# Editing a minibinder against an aspartyl protease from Actinoalloteichus hymeniacidonis

Target protease: MIYPDPSLFILVPAEQSGPHRVPQSIAITVDRSAHRVLLDLGFRSSGLAALNPTATRSLIDNLDLRHAGETRLPALGRGLVPRVLSLTIHPGLGVDLAVLGDGAPRSSWRIELDQLPTLVLALIDAIDLVDPYPLPKPVEPPPPHPTAATRIEFRRREPINRTRGLHIVRAGR

Starting binder, 77 residues: GRFRVDFFVDDQNETRRRIFELFDRNGERFRKLGVPFTLRQRSDDTLYAEVSERFLRFLLDILAQDGDFRVEIRRIA

Here is the predicted structure of the unmutated complex.
Amino acid sequence: MIYPDPSLFILVPAEQSGPHRVPQSIAITVDRSAHRVLLDLGFRSSGLAALNPTATRSLIDNLDLRHAGETRLPALGRGLVPRVLSLTIHPGLGVDLAVLGDGAPRSSWRIELDQLPTLVLALIDAIDLVDPYPLPKPVEPPPPHPTAATRIEFRRREPINRTRGLHIVRAGR
Amino acid sequence: GRFRVDFFVDDQNETRRRIFELFDRNGERFRKLGVPFTLRQRSDDTLYAEVSERFLRFLLDILAQDGDFRVEIRRIA
């Protein structure tokens, strides 16, 4: 089942908790037709949490950091299975996010204090797209062309064929 | 300076997953920039971002690592 639509994709820096702390971003996307903000906790995890607008506002409100503790918010996972988004406040350190439920990852994702404004701004941008009360905003048109554009192609690392003994220096030449 | 980066994509969902993975591989550098990376849809085959020059340098470095990406870069401020 595909939740995210292509209108918005925001990466917020985070760190997977565990014996080997691993930098892993949280992705924020939207499903405008279902009026949901989607939090994807880690690239290879099953940590999707789709929040309705009320739960998203509660998440934003609880990122206040004044009170230590855990808040649990209703969510849907992939395939519309029930999940819970757990938010744990660690004053002075940041917040931990985790998805709870059958088949959910066993890890949490730490967002440090200096990244919390980034998360809040991303959630506000996302909720603006899914809130059923405001009129939908149009897709932002491309800006006027500047005087010059630079086109760059990046290619996956493939072995360069050297059967003729030539080494071809890729891209950026 | 502010720059617009257009990504020309065949499969937007796959491209977003590959970008997600690439940012995770470079997570320490990404965190030090202190800003999110926001990617929006321009058309069915094009996504775009607007970034500072410092963020652009990071972005170009990581796109060169493990990606198969086609981008156009324009200065917009």

The site included two target strands. The binder's strand 2 paired with the one carrying F9 and L11, and its strand 4 with the one carrying I152 and F154. Binder helix 1 lay across target F9, L11 and S25, while helix 2 covered target F154.

All structures and binding changes described here were computational predictions, not experimental observations. Each round edited the parent sequence, meaning the best design so far. Residues belong to the binder unless marked as the target's.

## The helices and neighboring strands

Round 1 tried R31->L + A64->L. R31 had touched target P13 and formed a salt bridge with target E112, while A64 rested on target F154. Relative to the parent sequence, the pair made a far poorer predicted binder and was dropped. No reliable pose emerged. A lost charge pair or crowding at position 64 could have been responsible.

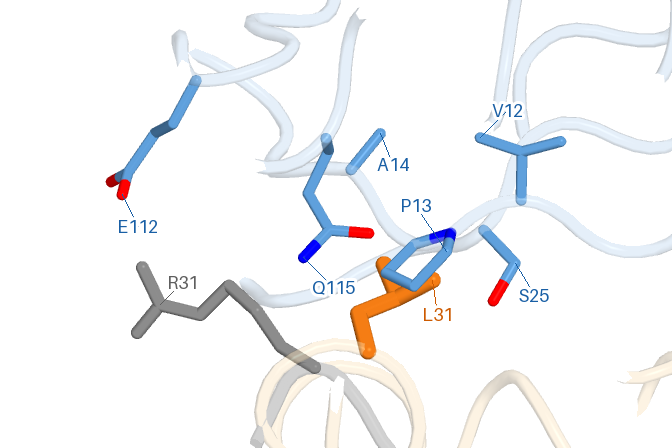
R31->L laid onto the earlier pose near target P13 and E112, with the old side chain gray, the new one orange and target residues blue. In every panel, a dashed line is a polar contact in that particular model; the discussion ignores those that don't recur across predictions.

Round 2 tried R16->L + F20->H + L47->F. R16 had touched target P6 and F9 and hydrogen-bonded to the target D5 backbone. F20 had covered a patch including target F9, L11 and S25, and L47 had grazed target P6. This variant was a stronger predicted binder and became the parent sequence. L16 lay against target Y3 and F9, H20 hydrogen-bonded to the target S25 backbone, and F47 met target P6. N13 also engaged target Y3, though E21 lost its salt bridge to target R44. Better nonpolar packing and new hydrogen bonds plausibly helped, but no edit was isolated.

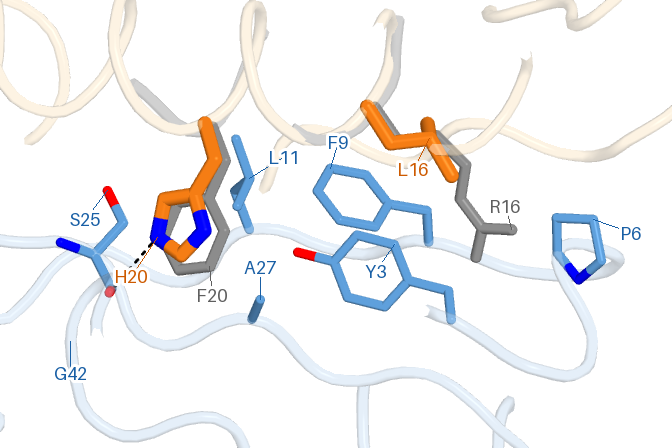
F20->H and R16->L among target Y3, P6, F9, L11 and S25.

Round 3 tried R4->V + R75->G, replacing arginines that had only brushed target P143 and T147, respectively. The predicted result was essentially no change, and the parent sequence stayed. Neither new residue held a contact, suggesting that both positions were peripheral. N13 and L16 also let go of target Y3 at no evident cost.

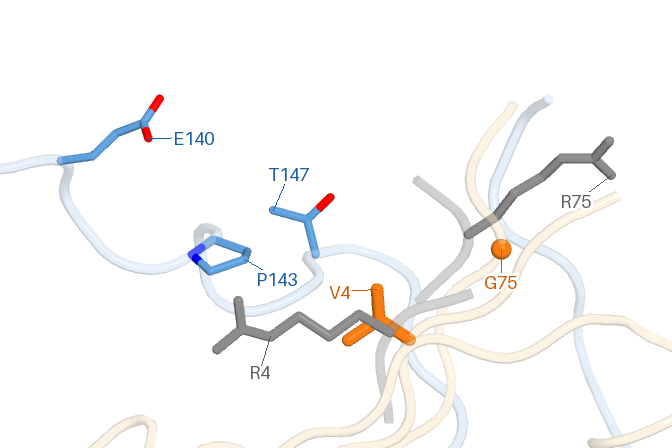
R75->G and R4->V with target E140, P143 and T147.

Round 4 tried G67->S + I73->N. G67 had skimmed target F154 through R156, while I73 paired with the target T150 backbone and touched target I152. Relative to the parent sequence, these edits made a roughly equivalent predicted binder and were not kept. The pose shifted, and neither new residue maintained a contact, so this end of strand 4 may have been dispensable.

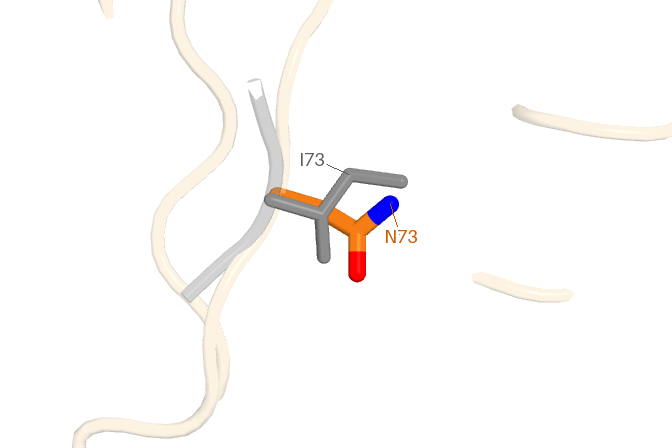
I73->N, with the old binder laid onto the new pose and no target residue near enough to draw.

## Helix 1 and the strand edges

Round 5 tried D24->S + Q41->K. D24 had touched target Q24 and hydrogen-bonded to target S25, while Q41 lay by target P6 and paired with the target S7 backbone. This variant was a stronger predicted binder and became the parent sequence. S24 hydrogen-bonded to both target Q24 and S25, K41 kept the backbone pairing, and N13 reached the target I2 backbone. R40 lost a salt bridge to target D125. A small hydroxyl may have suited the neutral polar patch better than a carboxylate, although K41 could also have contributed.

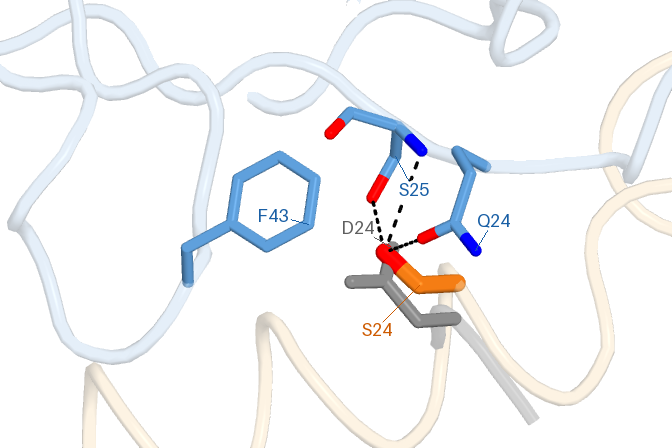
D24->S beside target Q24, S25 and F43.

Round 6 tried L16->R + D45->S. L16 had nestled against target Y3, P6 and F9, whereas loop residue D45 had no lasting contact. The prediction was a large regression from the parent sequence, which stayed. R16 still touched target P6 and F9 but not Y3, N13 lost contacts with target I2 and Y3, and S24 lost a hydrogen bond to target S25. Putting charge back into a largely nonpolar patch seemed the likelier cause, though it was not tested alone.

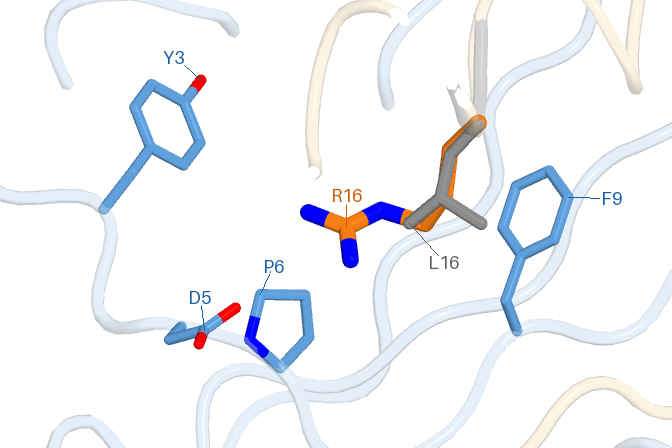
L16->R among target Y3, D5, P6 and F9.

Round 7 tried T38->I + I73->V + R75->E. T38 had touched target I10, I73 had engaged target T150 and I152, and R75 had no stable partner. Relative to the parent sequence, the trio made a comparable predicted binder and was set aside. I38 still met target I10, V73 kept only the backbone pairing, and E75 stayed free. Isoleucine and valine both favor strands, which probably made those swaps easy to accommodate.

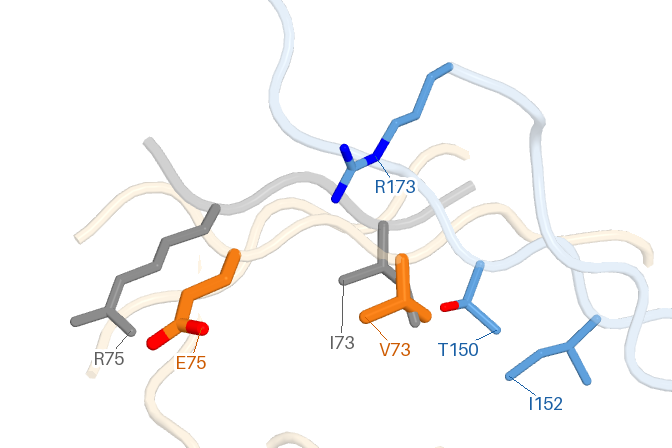
I73->V and R75->E with target T150, I152 and R173.

Round 8 tried G27->A + A77->D. G27 in helix 1 had grazed target P23, and terminal A77 had no regular contact. The variant was predicted to bind about as well as the parent sequence and was not adopted. A27 settled against target P23 and Q24, while D77 remained unengaged. The added methyl presumably buried too little surface to matter.

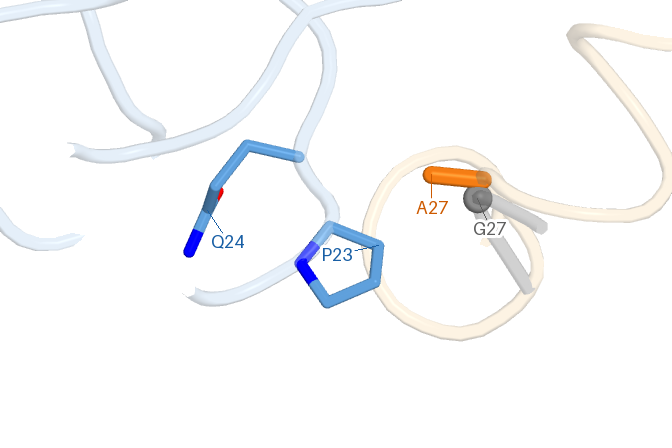
G27->A next to target P23 and Q24.

## Strand 2 and the surface around target F154

Round 9 tried L39->K + A64->E. L39 had met target F9 through both backbone pairing and packing, and A64 had sat against target F154. Predicted binding fell far below that of the parent sequence, and the pair was discarded. There was no trustworthy pose to inspect. Each edit put a charge at a nonpolar contact, so the cost of shedding water at either site was a plausible cause.

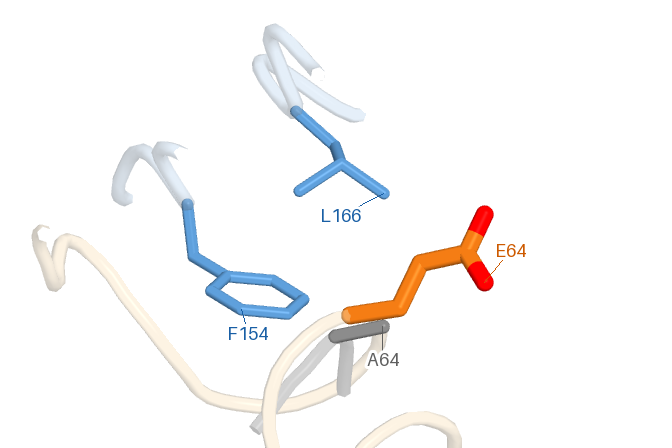
A64->E laid onto the earlier pose near target F154 and L166.

Round 10 tried F37->Q + L39->Y + R70->E. F37 and L39 had paired with and leaned on target L11 and F9, respectively, while R70 touched target E153. Relative to the parent sequence, these edits made a far poorer predicted binder and were rejected. Q37 lost its hold on target L11, although Y39 stayed paired with target F9 and E70 gained a salt bridge to target R151. Losing the aromatic contact and its backbone pairing probably outweighed that gain, but the bulkier tyrosine could also have hurt.

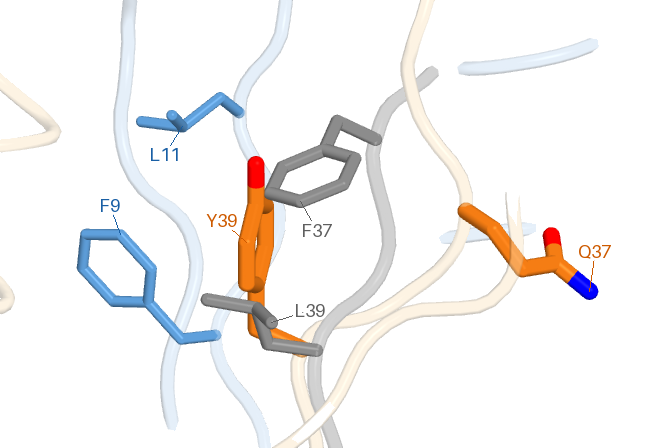
L39->Y and F37->Q with target F9 and L11.

Round 11 tried G27->A + D44->P + I73->V. G27 had brushed target P23, loop residue D44 had no persistent contact, and I73 had met target T150 and I152. The variant was about equally effective in the prediction, so the parent sequence stayed. A27 again reached target P23 and Q24, P44 stayed free, and V73 only skimmed its partners. Small gains and losses may have cancelled.

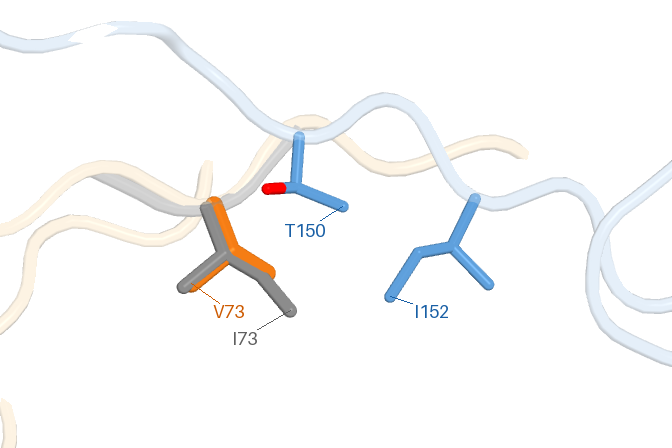
I73->V beside target T150 and I152.

## Along helix 1 and the paired strands

Round 12 tried R31->H + T38->L. R31 had touched target P13 and formed salt bridges with target E112 and D114, while T38 rested on target I10. The prediction was a regression from the parent sequence, and neither edit was kept. H31 still touched target P13 but lost the salt bridges, and L38 met target L8 and I10. A shorter, mostly neutral histidine likely served the acidic patch poorly, consistent with round 1, though neither round isolated position 31.

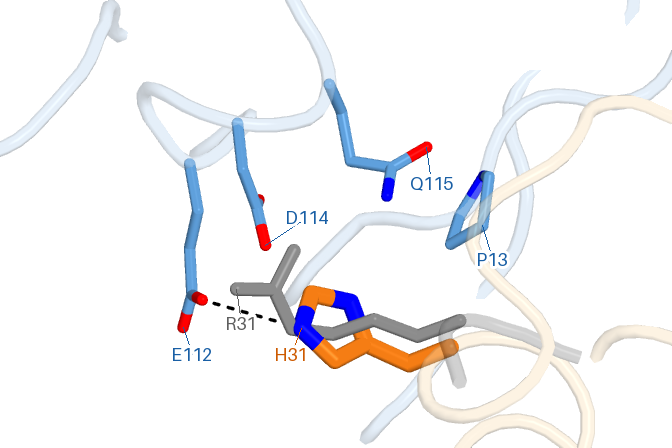
R31->H near target P13, E112, D114 and Q115.

Round 13 tried I19->L + I73->V. I19 had made glancing contact with target L11, and I73 had engaged target T150 and I152. Relative to the parent sequence, the pair made a similar predicted binder and was left behind. L19 remained marginal, and V73 kept the backbone pairing without the packing. Both swaps were apparently too conservative to register.

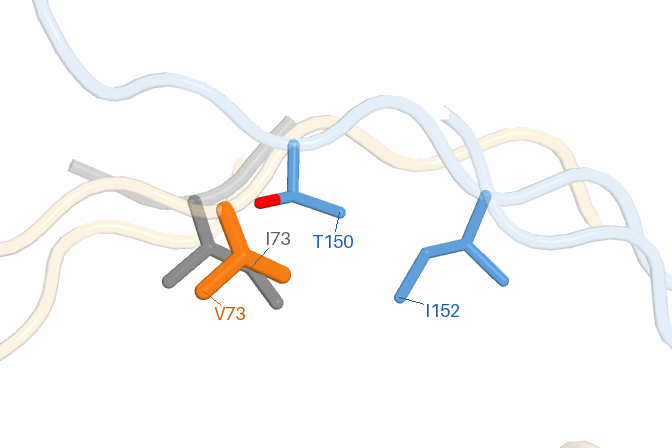
I73->V with target T150 and I152.

Round 14 tried Q12->M + I73->V + R75->E. Q12 had grazed target P6, I73 had met target T150 and I152, and R75 had no firm contact. The variant was predicted to bind about as effectively as the parent sequence, which was retained. M12 leaned on target P6, V73 stayed paired with target T150, and E75 found no partner. The added packing was perhaps too peripheral to help.

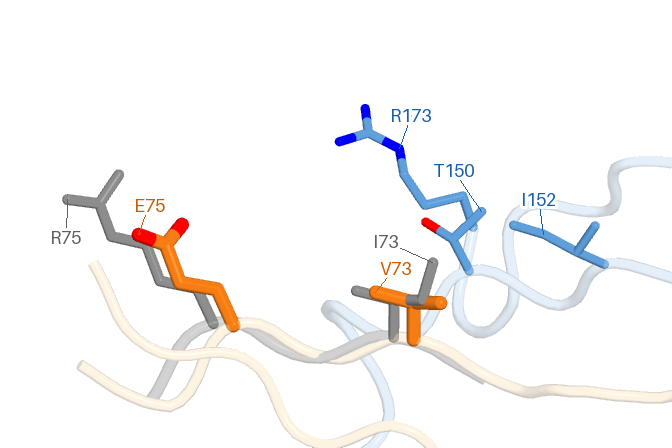
I73->V and R75->E near target T150, I152 and R173.

Round 15 tried N13->L + E72->F. N13 had hydrogen-bonded to the backbone of target I2 and Y3, and E72 had formed a salt bridge with target R151. The prediction was a large regression, so the parent sequence stood. The pose shifted, L13 scarcely reached target Y3, and F72 held no contact. Neither nonpolar side chain could replace the polar interaction it removed, and either loss might explain the drop.

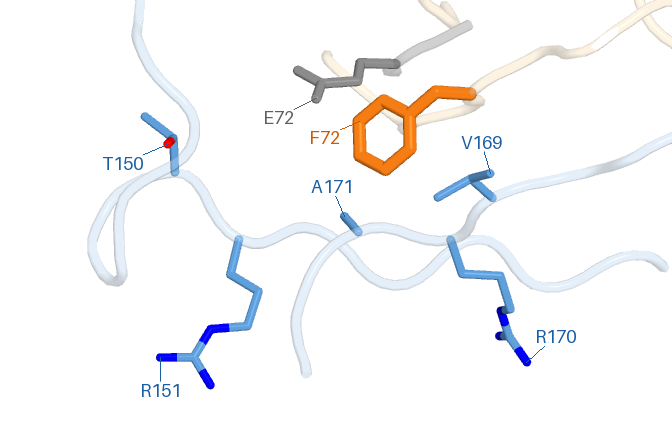
E72->F with target T150, R151 and V169 through A171.

## The whole interface

The best design came from round 5 and carried R16->L + F20->H + D24->S + Q41->K + L47->F. It was predicted to bind far better than the start.

Final binder: GRFRVDFFVDDQNETLRRIHELFSRNGERFRKLGVPFTLRKRSDDTFYAEVSERFLRFLLDILAQDGDFRVEIRRIA

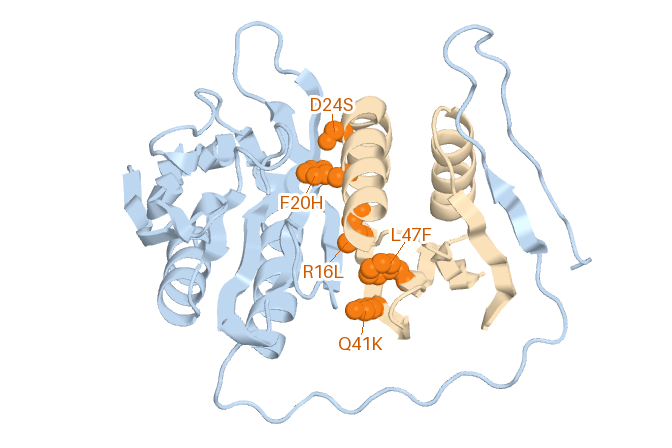
The final complex, with the target pale blue, the binder pale orange and side chains that differ from the start as orange spheres.

The predictions favored a binder that paired with both target strands and covered them with nonpolar side chains: F37 and L39 against target L11 and F9, and L60, L63, a small A64, F69 and V71 around target I152 and F154. Nonpolar L16 and F47 suited the patch around target P6.

Around that core, they favored matched polar groups: N13 for the target's N-terminal backbone, H20 and S24 for the patch at target S25, basic R31 for target E112 and D114, and acidic E72 for target R151. Because edits always came in groups, these assignments remained inferences.

The changes to avoid, by these predictions, were charge at positions 16, 39 or 64, extra bulk at 64, a polar replacement for F37, and loss of the polar partners at 13, 31 and 72. The substitutions tried at peripheral positions such as 27, 73 and 75 made little predicted difference.